Sequence changes in a minibinder against a 3-hydroxyacyl-ACP dehydratase

Target, a 3-hydroxyacyl-ACP dehydratase from Gammaproteobacteria: MAEQEVIDGERLASLLPHSGAMCLLDKVLSWDERIIHCRAESHRNANNPLRDRGILPIHAGIEYAAQAMAIHGRLCQGQEGGLKIGYLVVLTGVDWYCPRLDDLPEALMIAAERVVAANNGFNYRFSLTHQSKVLLEGQAVVALEEN

Starting minibinder, 66 residues: YTITLGRNGEATVEPDDTVESHTVTRESENVTIVEVYRKDGTRMPLTFKRDPDSGAWYISPKDPNR

A model of the two together, with the target as the first chain:
Amino acid sequence: MAEQEVIDGERLASLLPHSGAMCLLDKVLSWDERIIHCRAESHRNANNPLRDRGILPIHAGIEYAAQAMAIHGRLCQGQEGGLKIGYLVVLTGVDWYCPRLDDLPEALMIAAERVVAANNGFNYRFSLTHQSKVLLEGQAVVALEEN
Amino acid sequence: YTITLGRNGEATVEPDDTVESHTVTRESENVTIVEVYRKDGTRMPLTFKRDPDSGAWYISPKDPNR
């Protein structure tokens, strides 16, 4: 069992190549070798860089999931600050159930779980929820590459 | 359907039977636009952008045709 510790602030930001407003996640609530759970509040920020004319479209949720998967890969690989994980993203079967995120009053919850992948590295099933209601879900493959 | 983004910004779409059509446009070395038009009338515009400060790619849901 891995240690369960909330990761936030500067530690969270250090796990992503993005900075400032492009760091969309607020906290890692828990993680282990199979799954990561994150929280975000940035959908309510007027300066969110993914907003299109004031609206944060539901497909922005894909970037939220991508950041959660990137963080999970960093955590599973250990603290290798100089090693870049390839960001090869394969998206499959994305479904959504609302048109926008910016008007949601509570935090967003992001879950990304590694599932058994047949051939190509780590396959994740991801979901984005608000008040326990799934708004966006799908699968992604993240290939791990040494830089 | 399946969307793949390579490290150099090249993107491909492998459609399935839900897809009416798709486009992939390499707008610049830092911007690749993918649109998937499904047979049910929905479409999914995704822009892959490279952050000039970090060099990292991210996914923008902006609709260039809105």

The site comprised a target strand running from Y87 to T92, a helix bearing H59, A60, I62 and E63, and the surrounding loops. Binder strand 1 paired with the target strand through backbone hydrogen bonds. Binder M44 and L46 lay against the helix, while strand 6 and the following loop reached target P17, H18, M22 and the segment from L50 to P57.

All structures and outcomes described here were predicted computationally, and none was tested in the laboratory. Each mutant was compared with the parent sequence, meaning the best design up to that point, and every change was made in the binder.

1. L5H with R7L left predicted binding about the same. In binder strand 1, H5 kept the backbone hydrogen bond to target V89, a bond that needs no particular side chain. In the next loop, L7 rested against target Y87 and E145 as arginine had, but could not form the salt bridge to E145, suggesting that this charge pair was dispensable. The starting design remained the parent sequence.

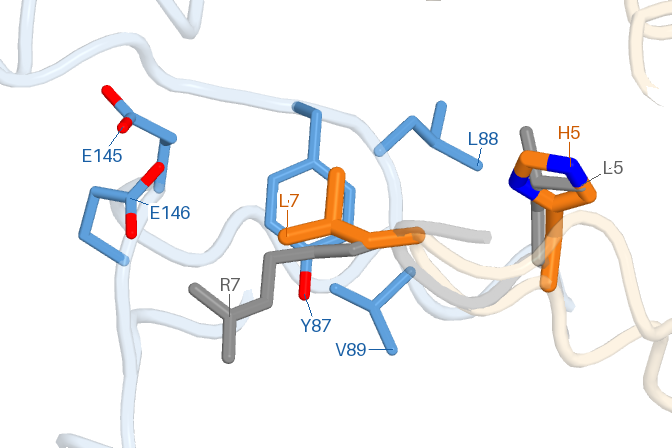
Binder changes R7L and L5H, with old side chains in gray, new ones in orange, and target Y87, L88, V89 and E145 in blue. Throughout, dashed lines are the polar contacts of just the one model drawn; the text counts only contacts that most of the models share.

2. R7P with P61L was disfavored by the calculation. Binder R7 had contacted target Y87 and E145, and P61, in the loop after strand 6, had nestled among target L50, P57, H59 and A60. The mutant could not be placed reliably on the target. Leucine may have crowded that recess, or proline may have distorted the loop at position 7.

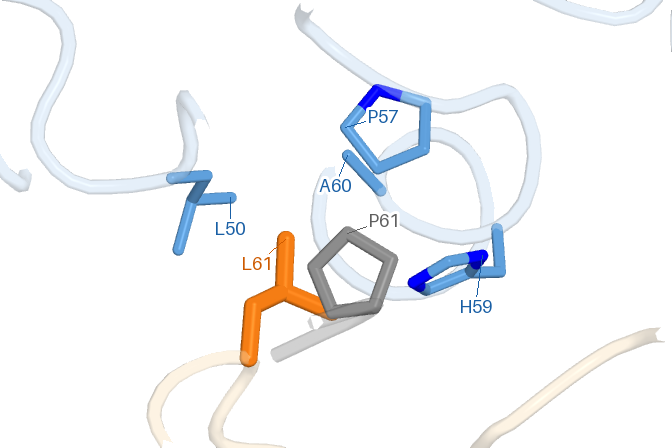
Binder change P61L among target L50, P57, H59 and A60.

3. W57F with D63V made no appreciable difference in silico. Either aromatic residue at position 57, in strand 6, only grazed target H18. In the final loop, V63 lost the backbone hydrogen bond that D63 had made to target D52. Binder T2 gained contact with target T92, while contacts from S54 to target P17 and from Y58 to target L50 disappeared. Binder R66 also ceased to face the like charge of target R53, so gains and losses may have balanced. Neither change was kept.

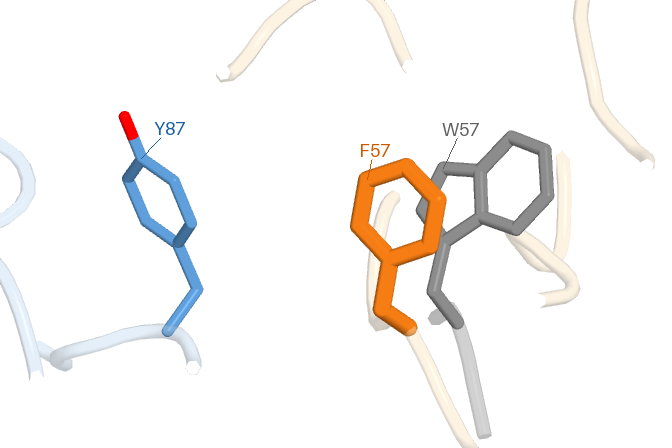
Binder change W57F, shown with target Y87.

4. The mutant carrying T4M, R7K and D51N was on a par with the parent sequence in the calculation. In strand 1, the longer M4 lay against target V90, which threonine had only brushed. K7 preserved the positive charge, the salt bridge to target E145 and the contact with target Y87. Binder position 51 had no stable contact in either form. The added nonpolar contact brought no evident net benefit, and the changes were dropped.

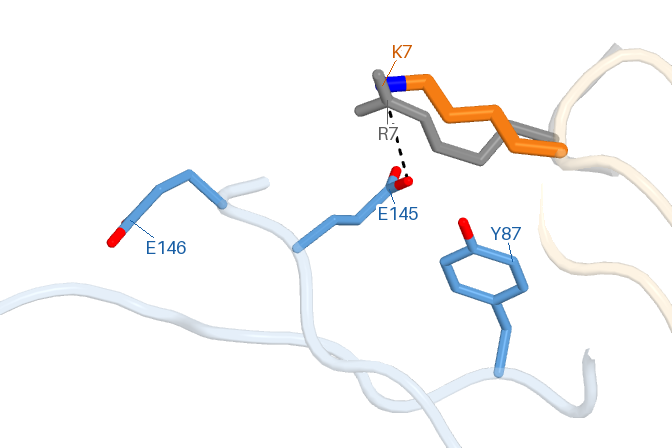
Binder change R7K beside target Y87, E145 and E146.

5. R38F, Y58L and I59L together were predicted to impair binding. In the parent sequence, R38 in strand 4 met target W96, while in strand 6 Y58 lay against target H18, M22 and L50, and the I59 backbone hydrogen-bonded to target E63. No dependable complex emerged for the mutant. Leucine may have been unable to replace the broad tyrosine ring, although either companion change could also have been responsible.

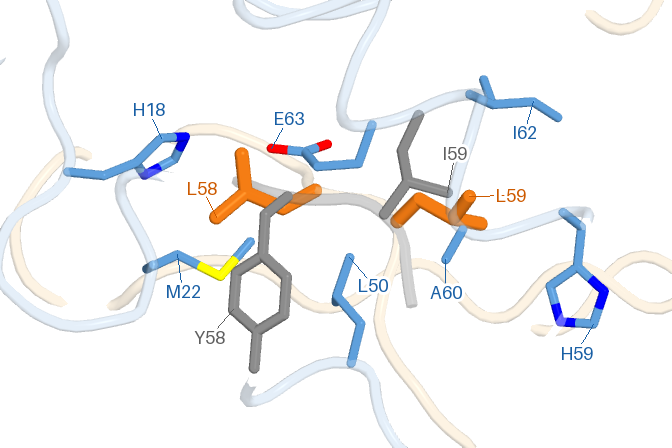
Binder changes I59L and Y58L near target H18, M22, L50, I62 and E63.

6. The combination of R7P, S54L and Y58L underperformed in silico. It altered the residues contacting target Y87 and E145 (R7), target P17 (S54, in a loop) and target H18, M22 and L50 (Y58), and left the binding mode uncertain. R7P and Y58L had each appeared in an earlier disfavored mutant, which cast suspicion on both without isolating either.

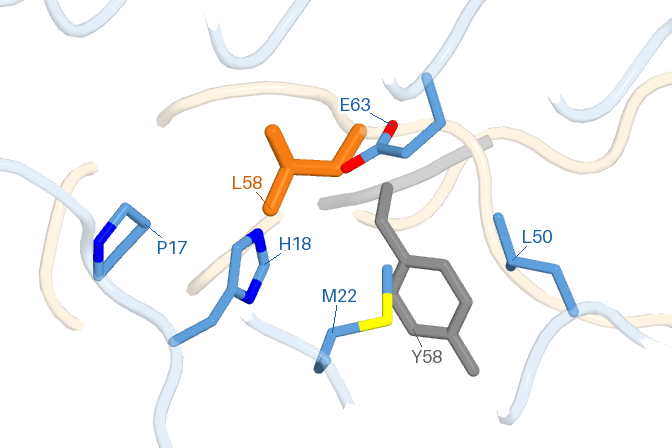
Binder change Y58L with target P17, H18, M22, L50 and E63.

7. With Y1F, R7L and P45F, the binder was predicted to bind much more tightly. At the N-terminus, Y1 had only skimmed target L91, T92 and G93, whereas F1 made backbone hydrogen bonds to T92 and G93. L7 stayed against target Y87 and E145 without the salt bridge, and F45 in strand 5 lightly touched target H59, where proline had made no stable contact. Binder T2 and K62 gained contacts with target T92 and R51, respectively. Longer strand pairing was a plausible cause, as was removing a proline from a strand, where it interrupts backbone hydrogen bonding. This mutant became the parent sequence.

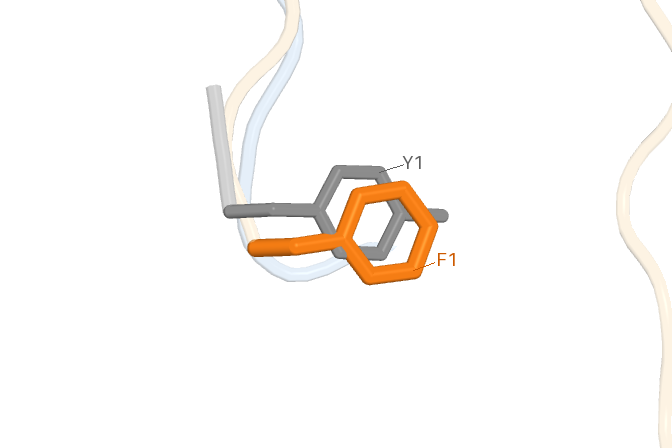
Binder change Y1F, with no target residue near enough to be drawn.

8. F1M with R38T was neither favored nor disfavored by the calculation. M1 kept the backbone bond to target G93 but not the one to T92. T38 gave up arginine's contact with target W96 and a salt bridge to target D95 present in the parent sequence. Elsewhere, binder K62 gained a hydrogen bond to the target P49 backbone, and M44 lost contact with target V94. Neither a ring at position 1 nor arginine at 38 appeared essential, but the parent sequence was retained.

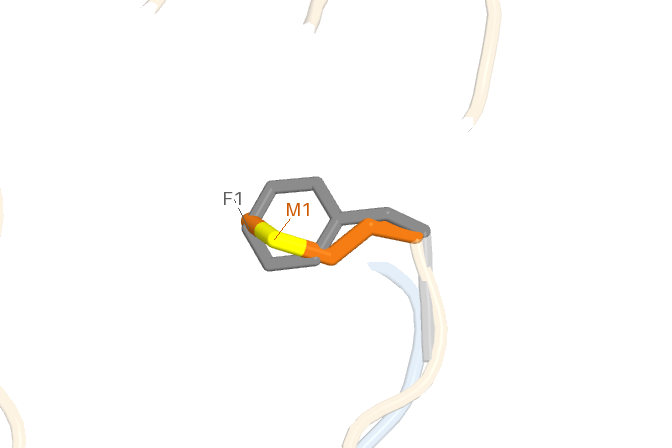
Binder change F1M, with no target residue within drawing range.

9. I3Y, L46Y and P61I were strongly disfavored as a set. Binder I3 had paired with and leaned on target L91, L46 in strand 5 had met target I62, and P61 had occupied the recess by target P57 and H59. The mutant had no trustworthy position on the target. All three changes added bulk at existing contacts, so crowding was a reasonable inference.

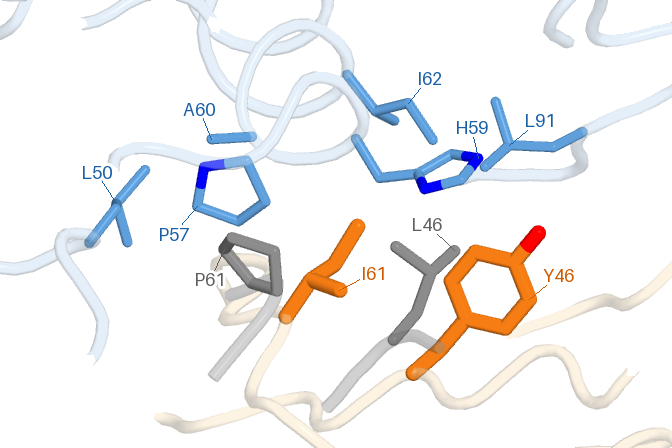
Binder changes P61I and L46Y near target L50, P57, H59, I62 and L91.

10. I3V, P61Y and K62F were predicted to impair binding severely. Valine shortened the side chain facing target L91, tyrosine brought a large ring to the recess, and phenylalanine replaced a flexible lysine lying along target L50, R51 and D52. New contacts could not be assigned with confidence, but the result was again consistent with limited room at binder position 61.

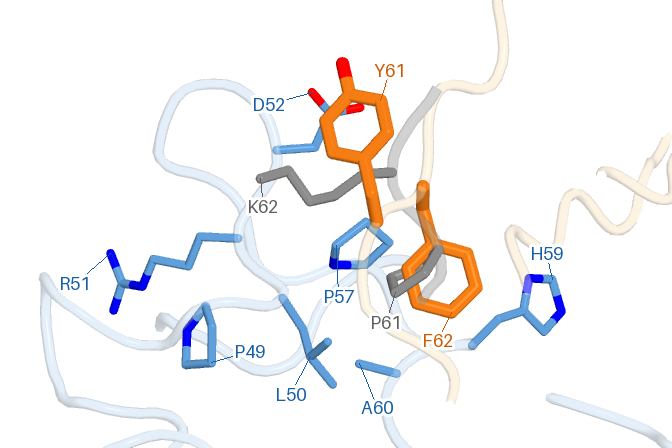
Binder changes P61Y and K62F, laid onto the pose of the parent sequence, with target L50, R51, D52, P57 and H59.

11. The mutant with L5H, G6R and P61A outperformed the parent sequence in silico. H5 kept the backbone bond to target V89, and position 6 made no lasting contact before or after. A61 touched target P57 and H59 but no longer L50 or A60. Binder K62 exchanged its contact with target R51 for a hydrogen bond to the target P49 backbone, and R38 lost its salt bridge to target D95. The small alanine may have let the loop settle, or replacing glycine may have steadied strand 1. All three changes were carried forward.

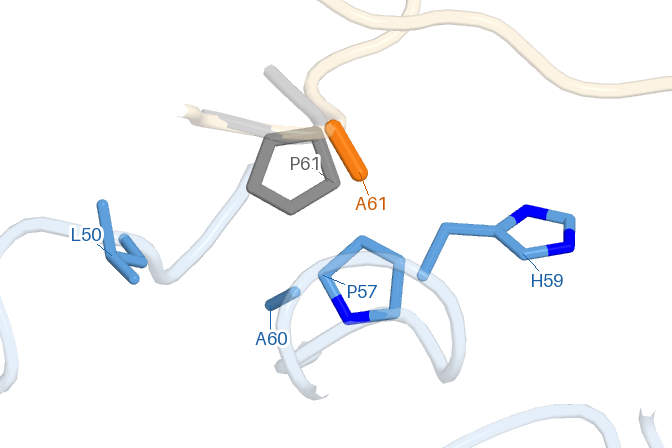
Binder change P61A among target L50, P57, H59 and A60.

12. F1Y, L7E and I59V gave a mutant predicted to bind much more weakly. Y1 kept the backbone bond to target G93 and gained a hydrogen bond to the target V94 backbone, but binder positions 1 and 2 both lost their hydrogen bonds to target T92. E7 still met target Y87 but placed a negative charge near target E145, while V59 preserved the backbone bond to target E63. Charge repulsion and the losses at T92 may have outweighed new contacts with target W96 and R53.

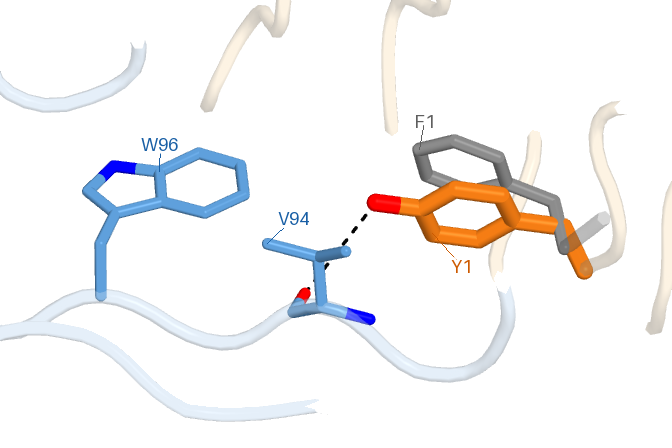
Binder change F1Y beside target V94 and W96.

13. T2S, I3V and A61E underperformed by a wide margin in silico. Binder T2 had touched and hydrogen-bonded to target T92, I3 had paired with target L91, and A61 had sat against target P57 and H59. The resulting complex was too uncertain to interpret. A larger, charged glutamate probably suited the recess poorly, though trimming two side chains on strand 1 may also have contributed.

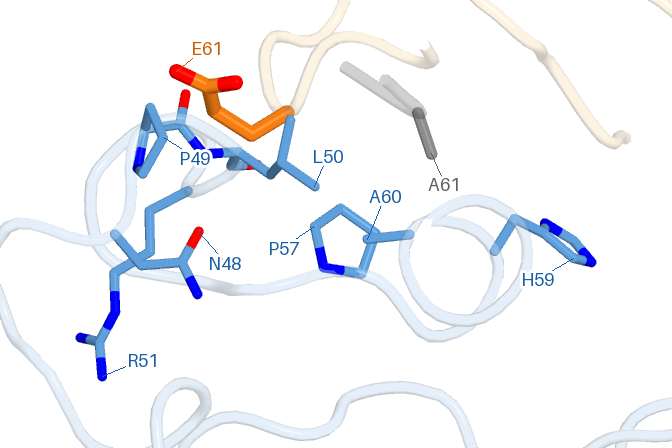
Binder change A61E, laid onto the pose of the parent sequence, with target P49, L50, P57, H59 and A60.

14. R38I with R43L was strongly disfavored by the calculation. I38 still met target W96, and L43 in strand 5 kept a marginal contact with target H59 while losing one with W96. Binder F1 gained contacts with target V94 and W96 but lost its bond to T92, and F45 gained a backbone bond to target H59. Binder M44 and Y58 lost contact with target V94 and L50, respectively. These mixed shifts did not clearly explain so large a decline.

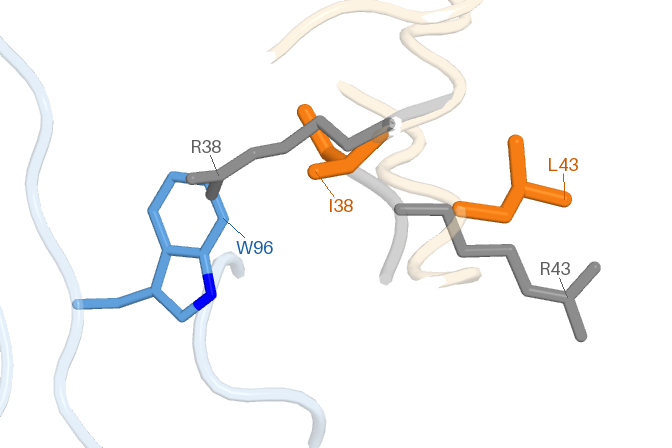
Binder changes R38I and R43L near target W96, with the earlier binder laid onto the new pose.

15. R43H with S60D was predicted to improve binding. Like the residues they replaced, H43 only grazed target H59 and W96, and D60 in strand 6 only grazed target L50. Binder Y58 lost contact with target L50, as did R66 with target R53. The contacts did not account for the gain, and neither change could be credited alone. Both entered the parent sequence.

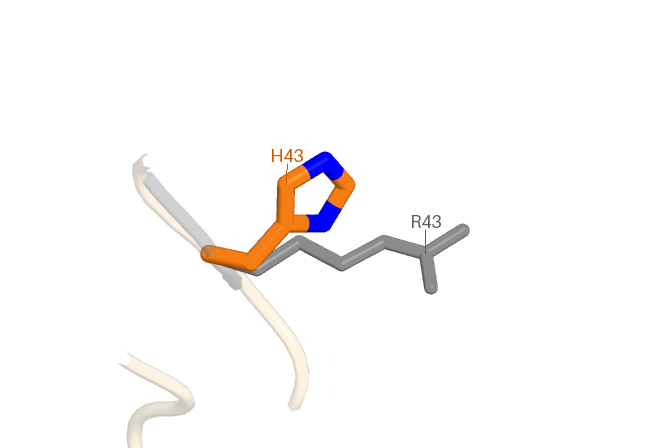
Binder change R43H, with no target residue close enough to appear.

16. I3K with I59M was predicted to weaken binding greatly. Binder I3 had both paired with and rested on target L91, and the I59 backbone had bonded to target E63. The calculation found no credible arrangement for the mutant. Lysine would bring a charge against nonpolar L91, and both changes removed a β-branched residue of the kind that favors a strand, so either could have been at fault.

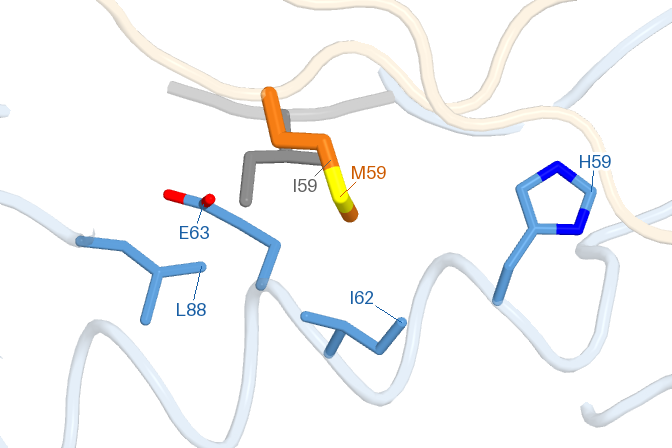
Binder change I59M with target H59, I62, E63 and L88.

17. H5L with R38Y markedly underperformed in silico. L5 retained the backbone bond to target V89, Y38 lay against target W96 as arginine had, and binder R66 regained contact with target R53. The nearly unchanged contacts offered no explanation, and the parent sequence stood.

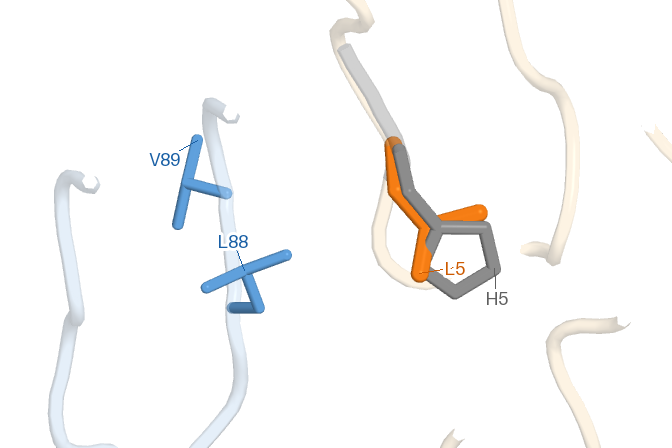
Binder change H5L beside target L88 and V89.

The best design overall was mutant 15, which carried Y1F, L5H, G6R, R7L, R43H, P45F, S60D and P61A. The calculation favored it strongly over the starting design and modelled its interface with confidence.

Final sequence: FTITHRLNGEATVEPDDTVESHTVTRESENVTIVEVYRKDGTHMFLTFKRDPDSGAWYIDAKDPNR

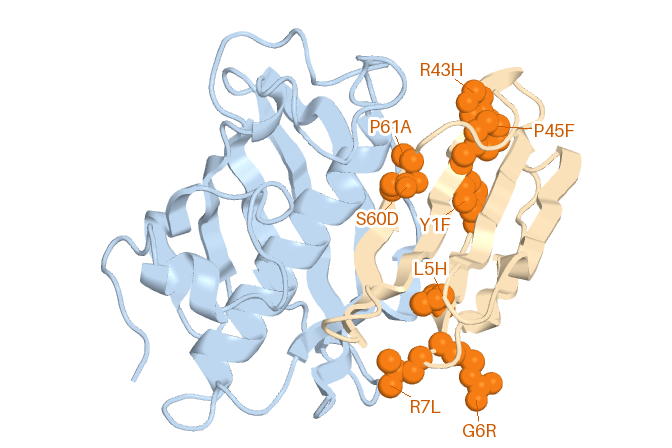
The final complex, with the target in pale blue, the binder in pale orange and side chains that differ from the start as orange spheres.

The predictions favored a binder that paired its first strand with the target from V89 to G93, through the backbones of binder F1, I3 and H5, with T2 hydrogen-bonded to target T92. Because changes always came in groups, the side-chain preferences remained inferences. Binder position 1 accepted phenylalanine or methionine, and position 3 did best with isoleucine against target L91. Position 7 accepted leucine, arginine or lysine beside target Y87, whereas mutants with proline or glutamate there were disfavored.

Across the rest of the site, the favored designs kept nonpolar M44 and L46 against the target helix, aromatic Y58 against target H18 and M22, and I59 with its backbone bonded to target E63. They also had a small residue, alanine or proline, at binder position 61 by target P57 and H59, followed by K62 along the target loop from P49 to D52. The predictions argued most consistently against bulky or charged residues at binder position 61 and against replacing I3. Less firmly, they argued against replacing binder Y58 or I59, or placing a large hydrophobic residue at position 38, where threonine was tolerated.